# Swapping side chains in a RimM minibinder

The target is the ribosome maturation factor RimM.

Target sequence: MAEVLVGRIGRPHGIRGEVTVEVRTDDPQARFAAGSVLFTDPAAAGPLRVEGSRMSGQIRLVAFAGVSDRDGAEALRGLRLLVDTDDLPQSQDPDEYYDHQLIGLTVRDRSGAVLGEITDVLHPPAAPVLQVGTEAGEVLVPFVAAIVPEVDVAGGFCVVDPPEGMFSPQADPDDAPDAADPG

Starting binder, 68 residues: SSRVERLIRRFMEDLRRQLPSYRARRMPYDEDIRDHALGVILYSMIKRGVINLEGGERFVERFERRYR

Predicted structure:
Amino acid sequence: MAEVLVGRIGRPHGIRGEVTVEVRTDDPQARFAAGSVLFTDPAAAGPLRVEGSRMSGQIRLVAFAGVSDRDGAEALRGLRLLVDTDDLPQSQDPDEYYDHQLIGLTVRDRSGAVLGEITDVLHPPAAPVLQVGTEAGEVLVPFVAAIVPEVDVAGGFCVVDPPEGMFSPQADPDDAPDAADPG
Amino acid sequence: SSRVERLIRRFMEDLRRQLPSYRARRMPYDEDIRDHALGVILYSMIKRGVINLEGGERFVERFERRYR
């Protein structure tokens, strides 16, 4: 039973119990929908039930059941808001994964040799990138089907088919290309 | 031992509470994604010293600025 972060409560907003929330989910409309029940860290402060959520400019504001004034809102400051991963919607897209499903997967090549382990998922604008810890250091792997042909969350691994050299350690001087030095 | 395993499990659970709930889609390899993927591969190989290119340091700086 694992929990993941969806936000962190910031300061009170106004006098009616709303708080700012630093959003840590790519679907805040669903995660902070009225009726949502969120666990907290520390756990004793929750769970909290969302009564409503709205945007004020770029700021997410959330009202919680039983929190109707500024003193109540201030008591929530700093809480981490969590959901059980079992309660997250399963993706309808077979190519879509939550970061927590990918982090920790063993990375294998097509022969089955272990190359490393996914330690993080990066989210640059164009496409996700897997950060893979290997004996040769951290390797960045574009999350594209041609390079990552298989992901098996239940099996605990993924398969990569990378360009030559991608997982190599610093090349042997005899074999290393030297494009910056014309020699 | 089972004590060490319980400590590791507790540690891993605490780390998960810091992870955001983002989703990552495995992308098809089309022309726009190809350029991104090649950039990531090149950046990774230069940073790890697998290849050494004239102008590689500036490429690395520009890449890191773009993806902060």

Every structure and binding outcome here is computed, and none is measured.

## Round 1: A24G

Compared with the starting design, A24G produces much looser predicted binding. The binder's Ala24 lies in a strand, pairing its backbone with the target's Tyr97 and resting against Pro128 and Phe143. The glycine variant has no reliable placement on the target. Losing the methyl group probably costs packing and makes the strand floppier, so Ala24 stays.

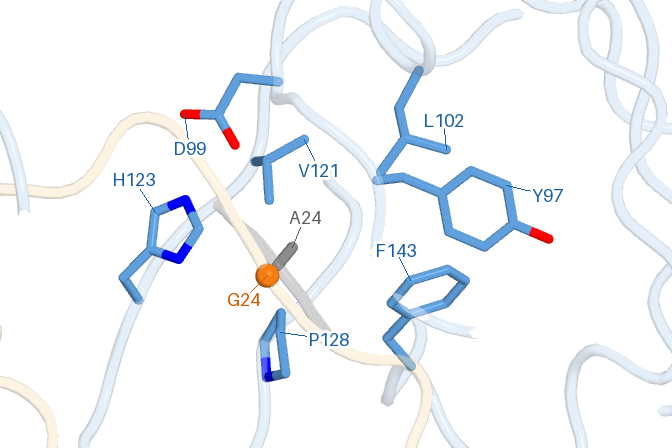
A24G near the target's Tyr97, Pro128 and Phe143, with the old side chain in gray, the new one in orange and target residues in blue. Each close-up shows one of several predicted models, with close polar atoms joined by dashes; a bond that most other predictions lack is treated as absent in the text.

## Round 2: I33W

With I33W, the binder's hold is predicted to loosen. Ile33, in the binder's second helix, sits against the target's Val144. Tryptophan only grazes that valine, and the binder's His36 loses contact with the target's Pro124. The large ring may fit poorly enough to disturb its neighbors, and the swap is dropped.

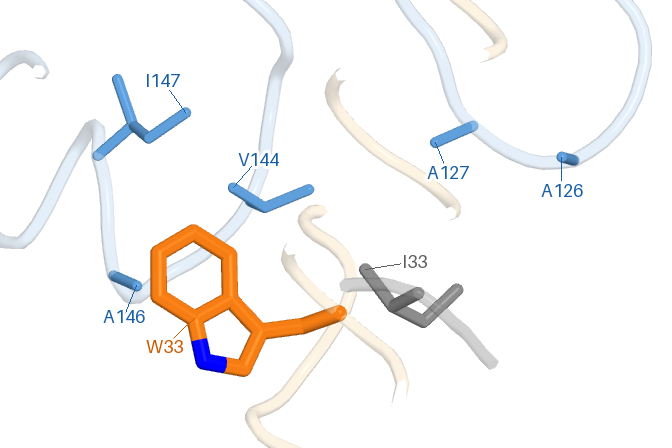
I33W beside the target's Ala126, Ala127 and Val144.

## Round 3: I33E

Predicted binding after I33E is sharply reduced. No dependable complex emerges, so there are no new contacts to inspect. The target's Val144 offers nothing to offset a carboxylate, which likely makes this a costly place for a negative charge. The glutamate is not kept.

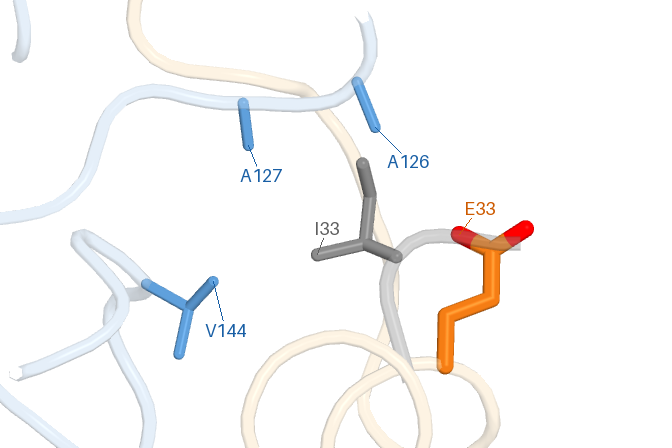
I33E overlaid on the earlier pose, near the target's Ala126, Ala127 and Val144.

## Round 4: Y22E

Placed in the best design so far, Y22E shifts predicted binding steeply downward. The binder's Tyr22, in the loop before the strand, lies against the target's Arg24, Thr25, Asp26 and His123, and shares a backbone hydrogen bond with Asp99. The variant's position is uncertain. Glutamate gives up a broad ring and brings negative charge toward those aspartates, and either could hurt. Tyr22 remains.

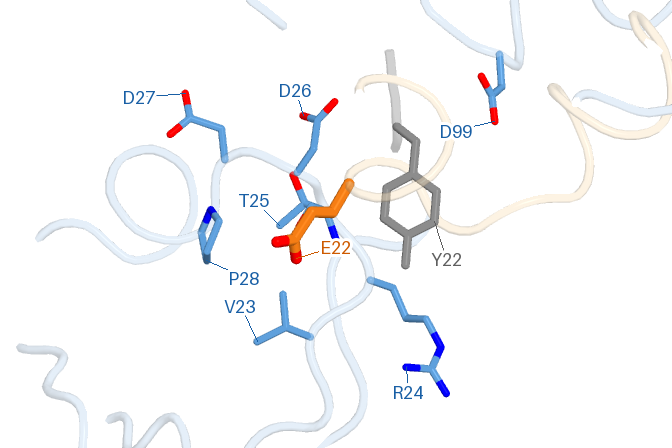
Y22E overlaid on the earlier pose, near the target's Arg24, Thr25, Asp26 and Asp99.

## Round 5: Y29H

With Y29H in place, the binder is expected to bind far worse. Its Tyr29, in the loop leading to the second helix, covers the target's Val144 and Ala146. Histidine is also aromatic, yet the variant finds no convincing fit. A smaller, more polar ring may cover this nonpolar patch poorly, so the tyrosine stays.

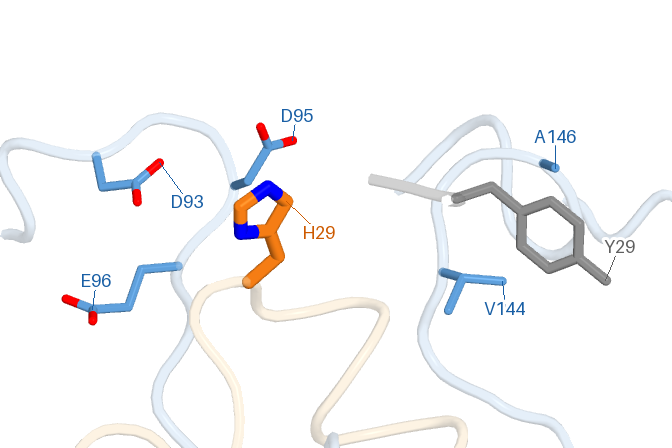
Y29H overlaid on the earlier pose, near the target's Asp95, Val144 and Ala146.

## Round 6: R16Q

Against the best design so far, R16Q gives roughly equivalent predicted binding. Arg16, in the binder's first helix, has no consistent partner on the target, and glutamine merely brushes the target's Glu3. The positive charge seems dispensable, but with no gain the swap is not carried forward.

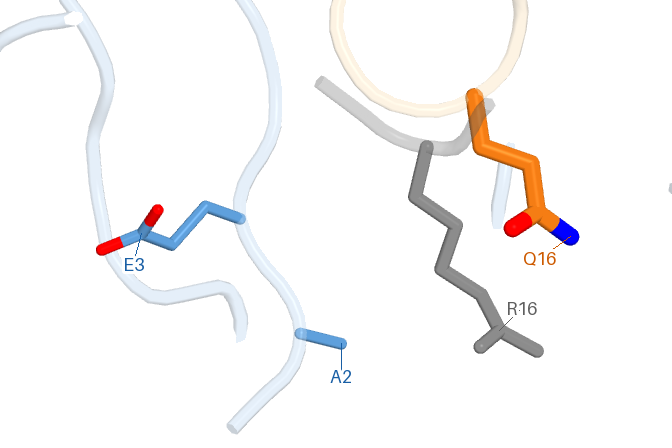
R16Q near the target's Ala2 and Glu3.

## Round 7: R26P

Given R26P, the modelled hold loosens drastically. The binder's Arg26, just past the strand, forms a salt bridge and a backbone hydrogen bond with the target's Asp95. It also lies along Phe143, Val144, Ala145 and Val148, and hydrogen bonds to the backbone of Val148 and Pro149.

The proline variant cannot be placed with confidence and is dropped. Proline lacks arginine's reach and charge, and has no backbone NH to donate, all of which may matter.

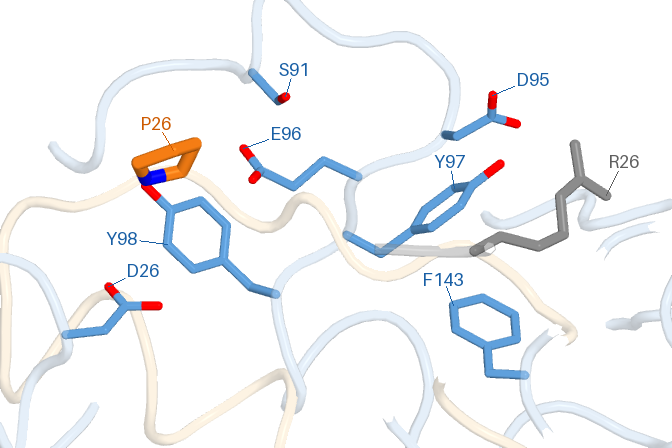
R26P overlaid on the earlier pose, near the target's Asp95, Tyr97 and Phe143.

## Round 8: R26D

After R26D, predicted binding is again greatly reduced, with no trustworthy complex. Aspartate keeps the backbone NH that proline lacks, which suggests that the arginine side chain itself matters. The replacement is short and would likely repel the target's Asp95. The binder keeps Arg26.

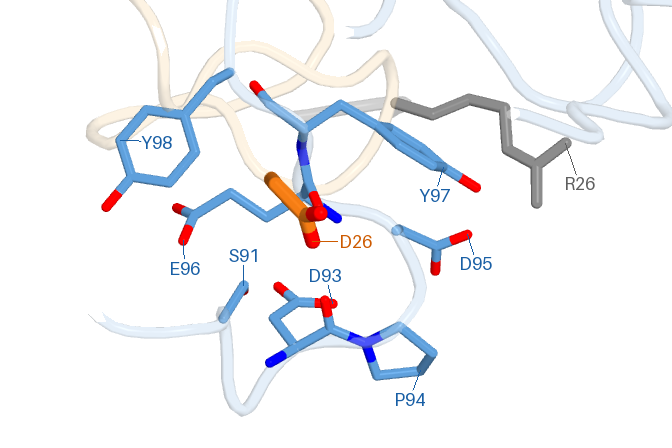
R26D overlaid on the earlier pose, near the target's Asp93, Asp95 and Glu96.

## Round 9: R23Q

Introducing R23Q moves predicted binding strongly in the unfavorable direction. From the binder's strand, Arg23 makes salt bridges with the target's Asp26 and Glu96 and leans on Tyr98. With glutamine, the binder has no well-defined position. A neutral amide can hydrogen bond but probably cannot replace the charge pairing, so Arg23 stays.

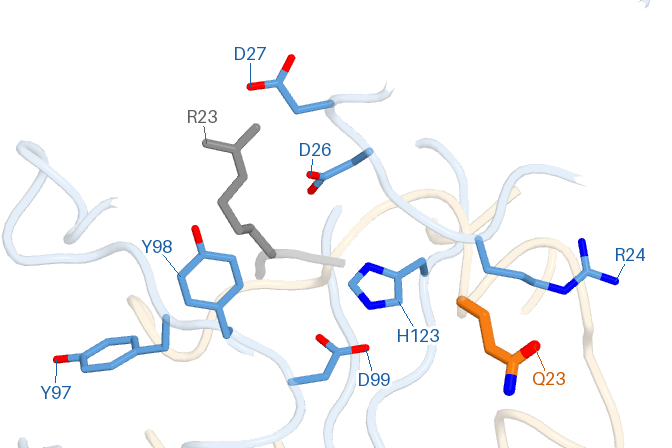
R23Q overlaid on the earlier pose, near the target's Asp26, Tyr98 and Asp99.

## Round 10: A24L

A binder carrying A24L is expected to bind much worse. No reliable arrangement is found, and the swap is discarded. Leucine may be too large for the space by the target's Pro128 and Phe143, prying the strand away from Tyr97. Together with the glycine result, this suggests a site closely matched to alanine.

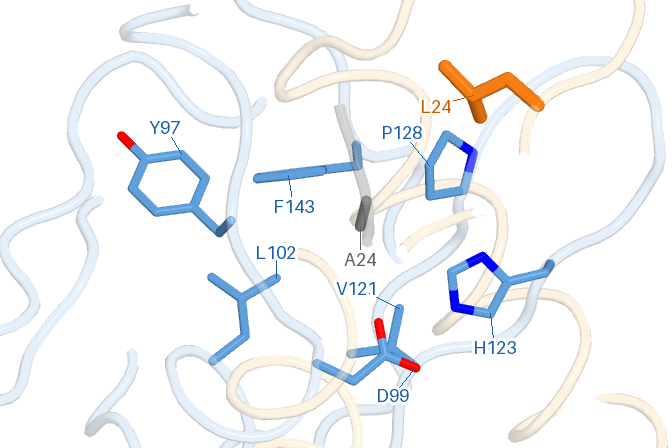
A24L overlaid on the earlier pose, near the target's Tyr97, Pro128 and Phe143.

## Round 11: R16W

Relative to the best design so far, R16W produces far looser predicted binding, and the complex becomes uncertain. The contacts do not explain this, since the binder's Arg16 has no stable target partner and glutamine is tolerated. A bulky hydrophobic ring might disturb the first helix or its placement. Arg16 is retained.

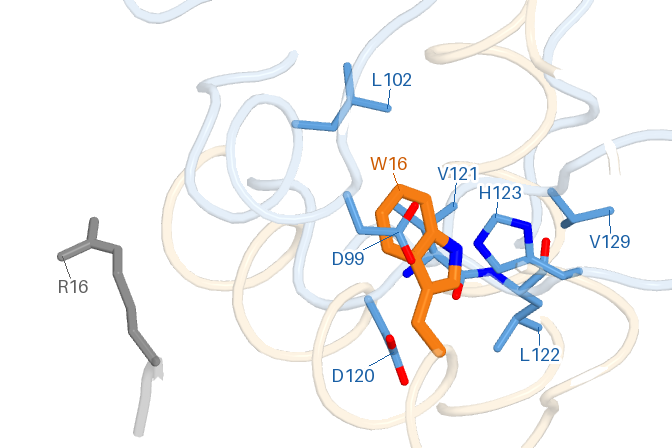
R16W overlaid on the earlier pose, near the target's Val121, Leu122 and His123.

## Round 12: Y22D

With Y22D, the predicted hold weakens severely, leaving no credible placement. Like glutamate, aspartate removes the ring that lies against the target's Arg24, Thr25, Asp26 and His123. Both swaps also add negative charge, so neither tells lost packing apart from repulsion. The binder keeps Tyr22.

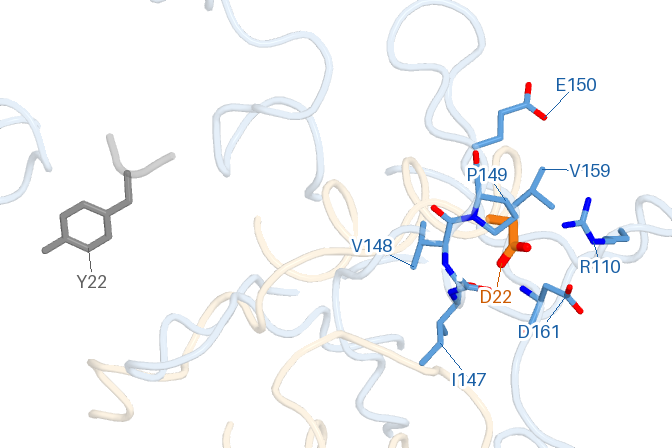
Y22D overlaid on the earlier pose, with the target's Ala146, Ile147, Val148 and Glu150 drawn.

## Round 13: I33T

Predicted binding after I33T is improved. Where the binder's isoleucine sits firmly against the target's Val144, threonine makes only light contact with Val144 and Ala126, so tighter packing does not account for the gain. Given the tryptophan and glutamate results, the site may prefer a compact, uncharged side chain. This becomes the best design so far.

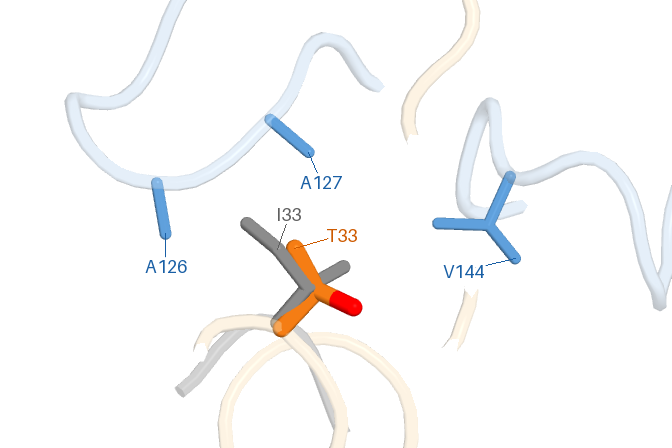
I33T beside the target's Ala126, Ala127 and Val144.

## Round 14: R26V

Added to the Thr33 design, R26V shifts predicted binding heavily for the worse. The variant has no dependable fit and is dropped. Valine is nonpolar like the target's residues from Phe143 to Val148, but it cannot form the salt bridge with Asp95 or the side-chain hydrogen bonds available to arginine. Every replacement tried points to a need for both length and a positively charged tip.

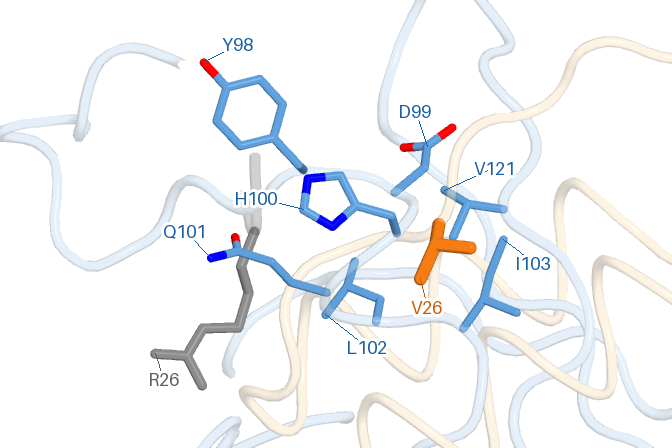
R26V overlaid on the earlier pose, with the target's Tyr98, Asp99, His100 and Leu102 drawn.

## Round 15: S44A

With S44A in place, the binder is expected to bind far more weakly. Ser44, in its second helix, touches the target's Leu140 and hydrogen bonds to that residue's backbone. Alanine removes only the hydroxyl, yet the binder's placement becomes unreliable. That hydrogen bond probably helps position the helix, and Ser44 stays.

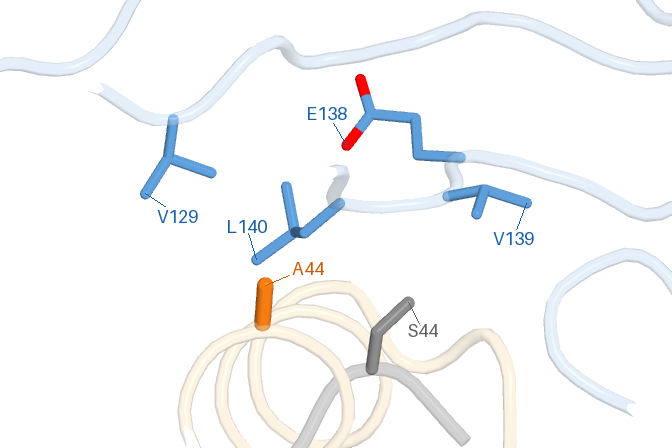
S44A overlaid on the earlier pose, near the target's Val139 and Leu140.

## Round 16: L19I

Compared with the best design so far, L19I produces tighter predicted binding. Leu19, in the loop after the binder's first helix, shares a backbone hydrogen bond with the target's Leu5 and touches Ile103. Isoleucine keeps these contacts and also meets Asp99 and His100. Branching closer to the backbone may suit this surface better. Ile19 is carried forward with Thr33.

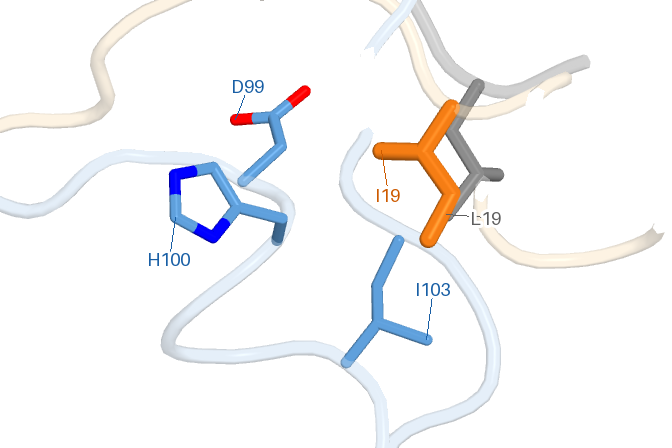
L19I beside the target's Asp99, His100 and Ile103.

## Round 17: D32F

With D32F, the binder's hold is predicted to tighten. Asp32, in its second helix, has no lasting contact with the target, whereas phenylalanine settles against the target's Ala126.

The pose shifts too. The binder's Phe11 now reaches the target's Val129 and Leu140, and its Asp14 meets Pro125. Its Arg17 loses a salt bridge with the target's Glu3 and contact with Leu82, while its Ile19 loses the backbone bond to Leu5. The gain may therefore reflect the new seating as well as the new ring. Phe32 is kept.

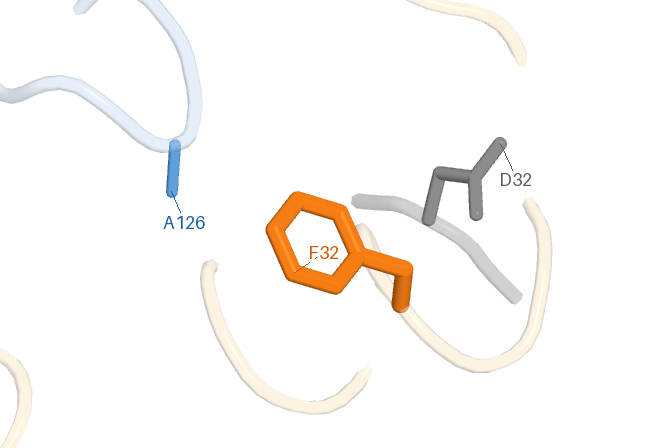
D32F beside the target's Ala126.

## Round 18: V40M

Predicted binding after V40M is greatly reduced. Val40, in the binder's second helix, nestles among the target's Val129, Leu140 and Pro142. Methionine is also hydrophobic, but the variant yields no convincing complex. Its longer chain probably overfills a space suited to valine, so Val40 remains.

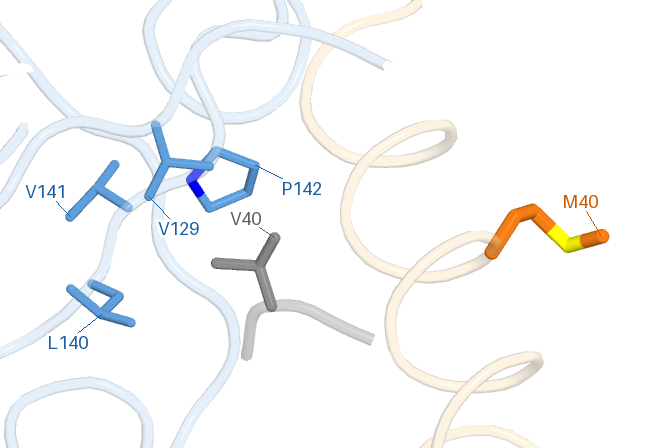
V40M overlaid on the earlier pose, near the target's Val129, Leu140 and Pro142.

## The final design

The best design overall combines L19I/D32F/I33T. Its predicted binding is far better than the starting design's, and its interface is modelled with confidence.

Final sequence: SSRVERLIRRFMEDLRRQIPSYRARRMPYDEFTRDHALGVILYSMIKRGVINLEGGERFVERFERRYR

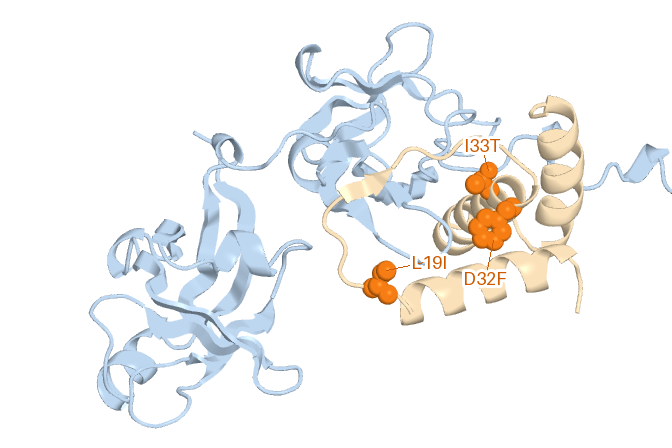
The final complex, with the target in pale blue, the binder in pale orange and the changed side chains as orange spheres.

## What RimM wants from a binder

The predictions favor preserving the binder's stretch from Tyr22 to Tyr29, which pairs with the target's backbone. They favor arginine at 23, facing the target's Asp26 and Glu96, and at 26, bridging to Asp95 and reaching the backbone of Val148 and Pro149. Position 24 does best with alanine against the target's Pro128 and Phe143. Tyrosine suits both 22, by the target's Thr25 and Asp26, and 29, over Val144 and Ala146.

Along the binder's second helix, they favor phenylalanine at 32 against the target's Ala126, compact threonine at 33 by Val144, valine at 40 in the nonpolar hollow, and serine at 44 bonding to the backbone of Leu140. Isoleucine at 19 helps in the earlier pose, though it is not part of the final interface. The binder's Phe59, Phe63 and Tyr67 also gather around the target's Pro163, but no swap tests them.

The changes to avoid, by these predictions, are acidic residues at binder positions 22, 26 and 33, larger side chains at 24, 33 and 40, and the loss of either key arginine. Even modest trims, such as A24G, Y29H and S44A, are heavily disfavored, as is tryptophan at 16, where the original residue has no consistent contact with the target.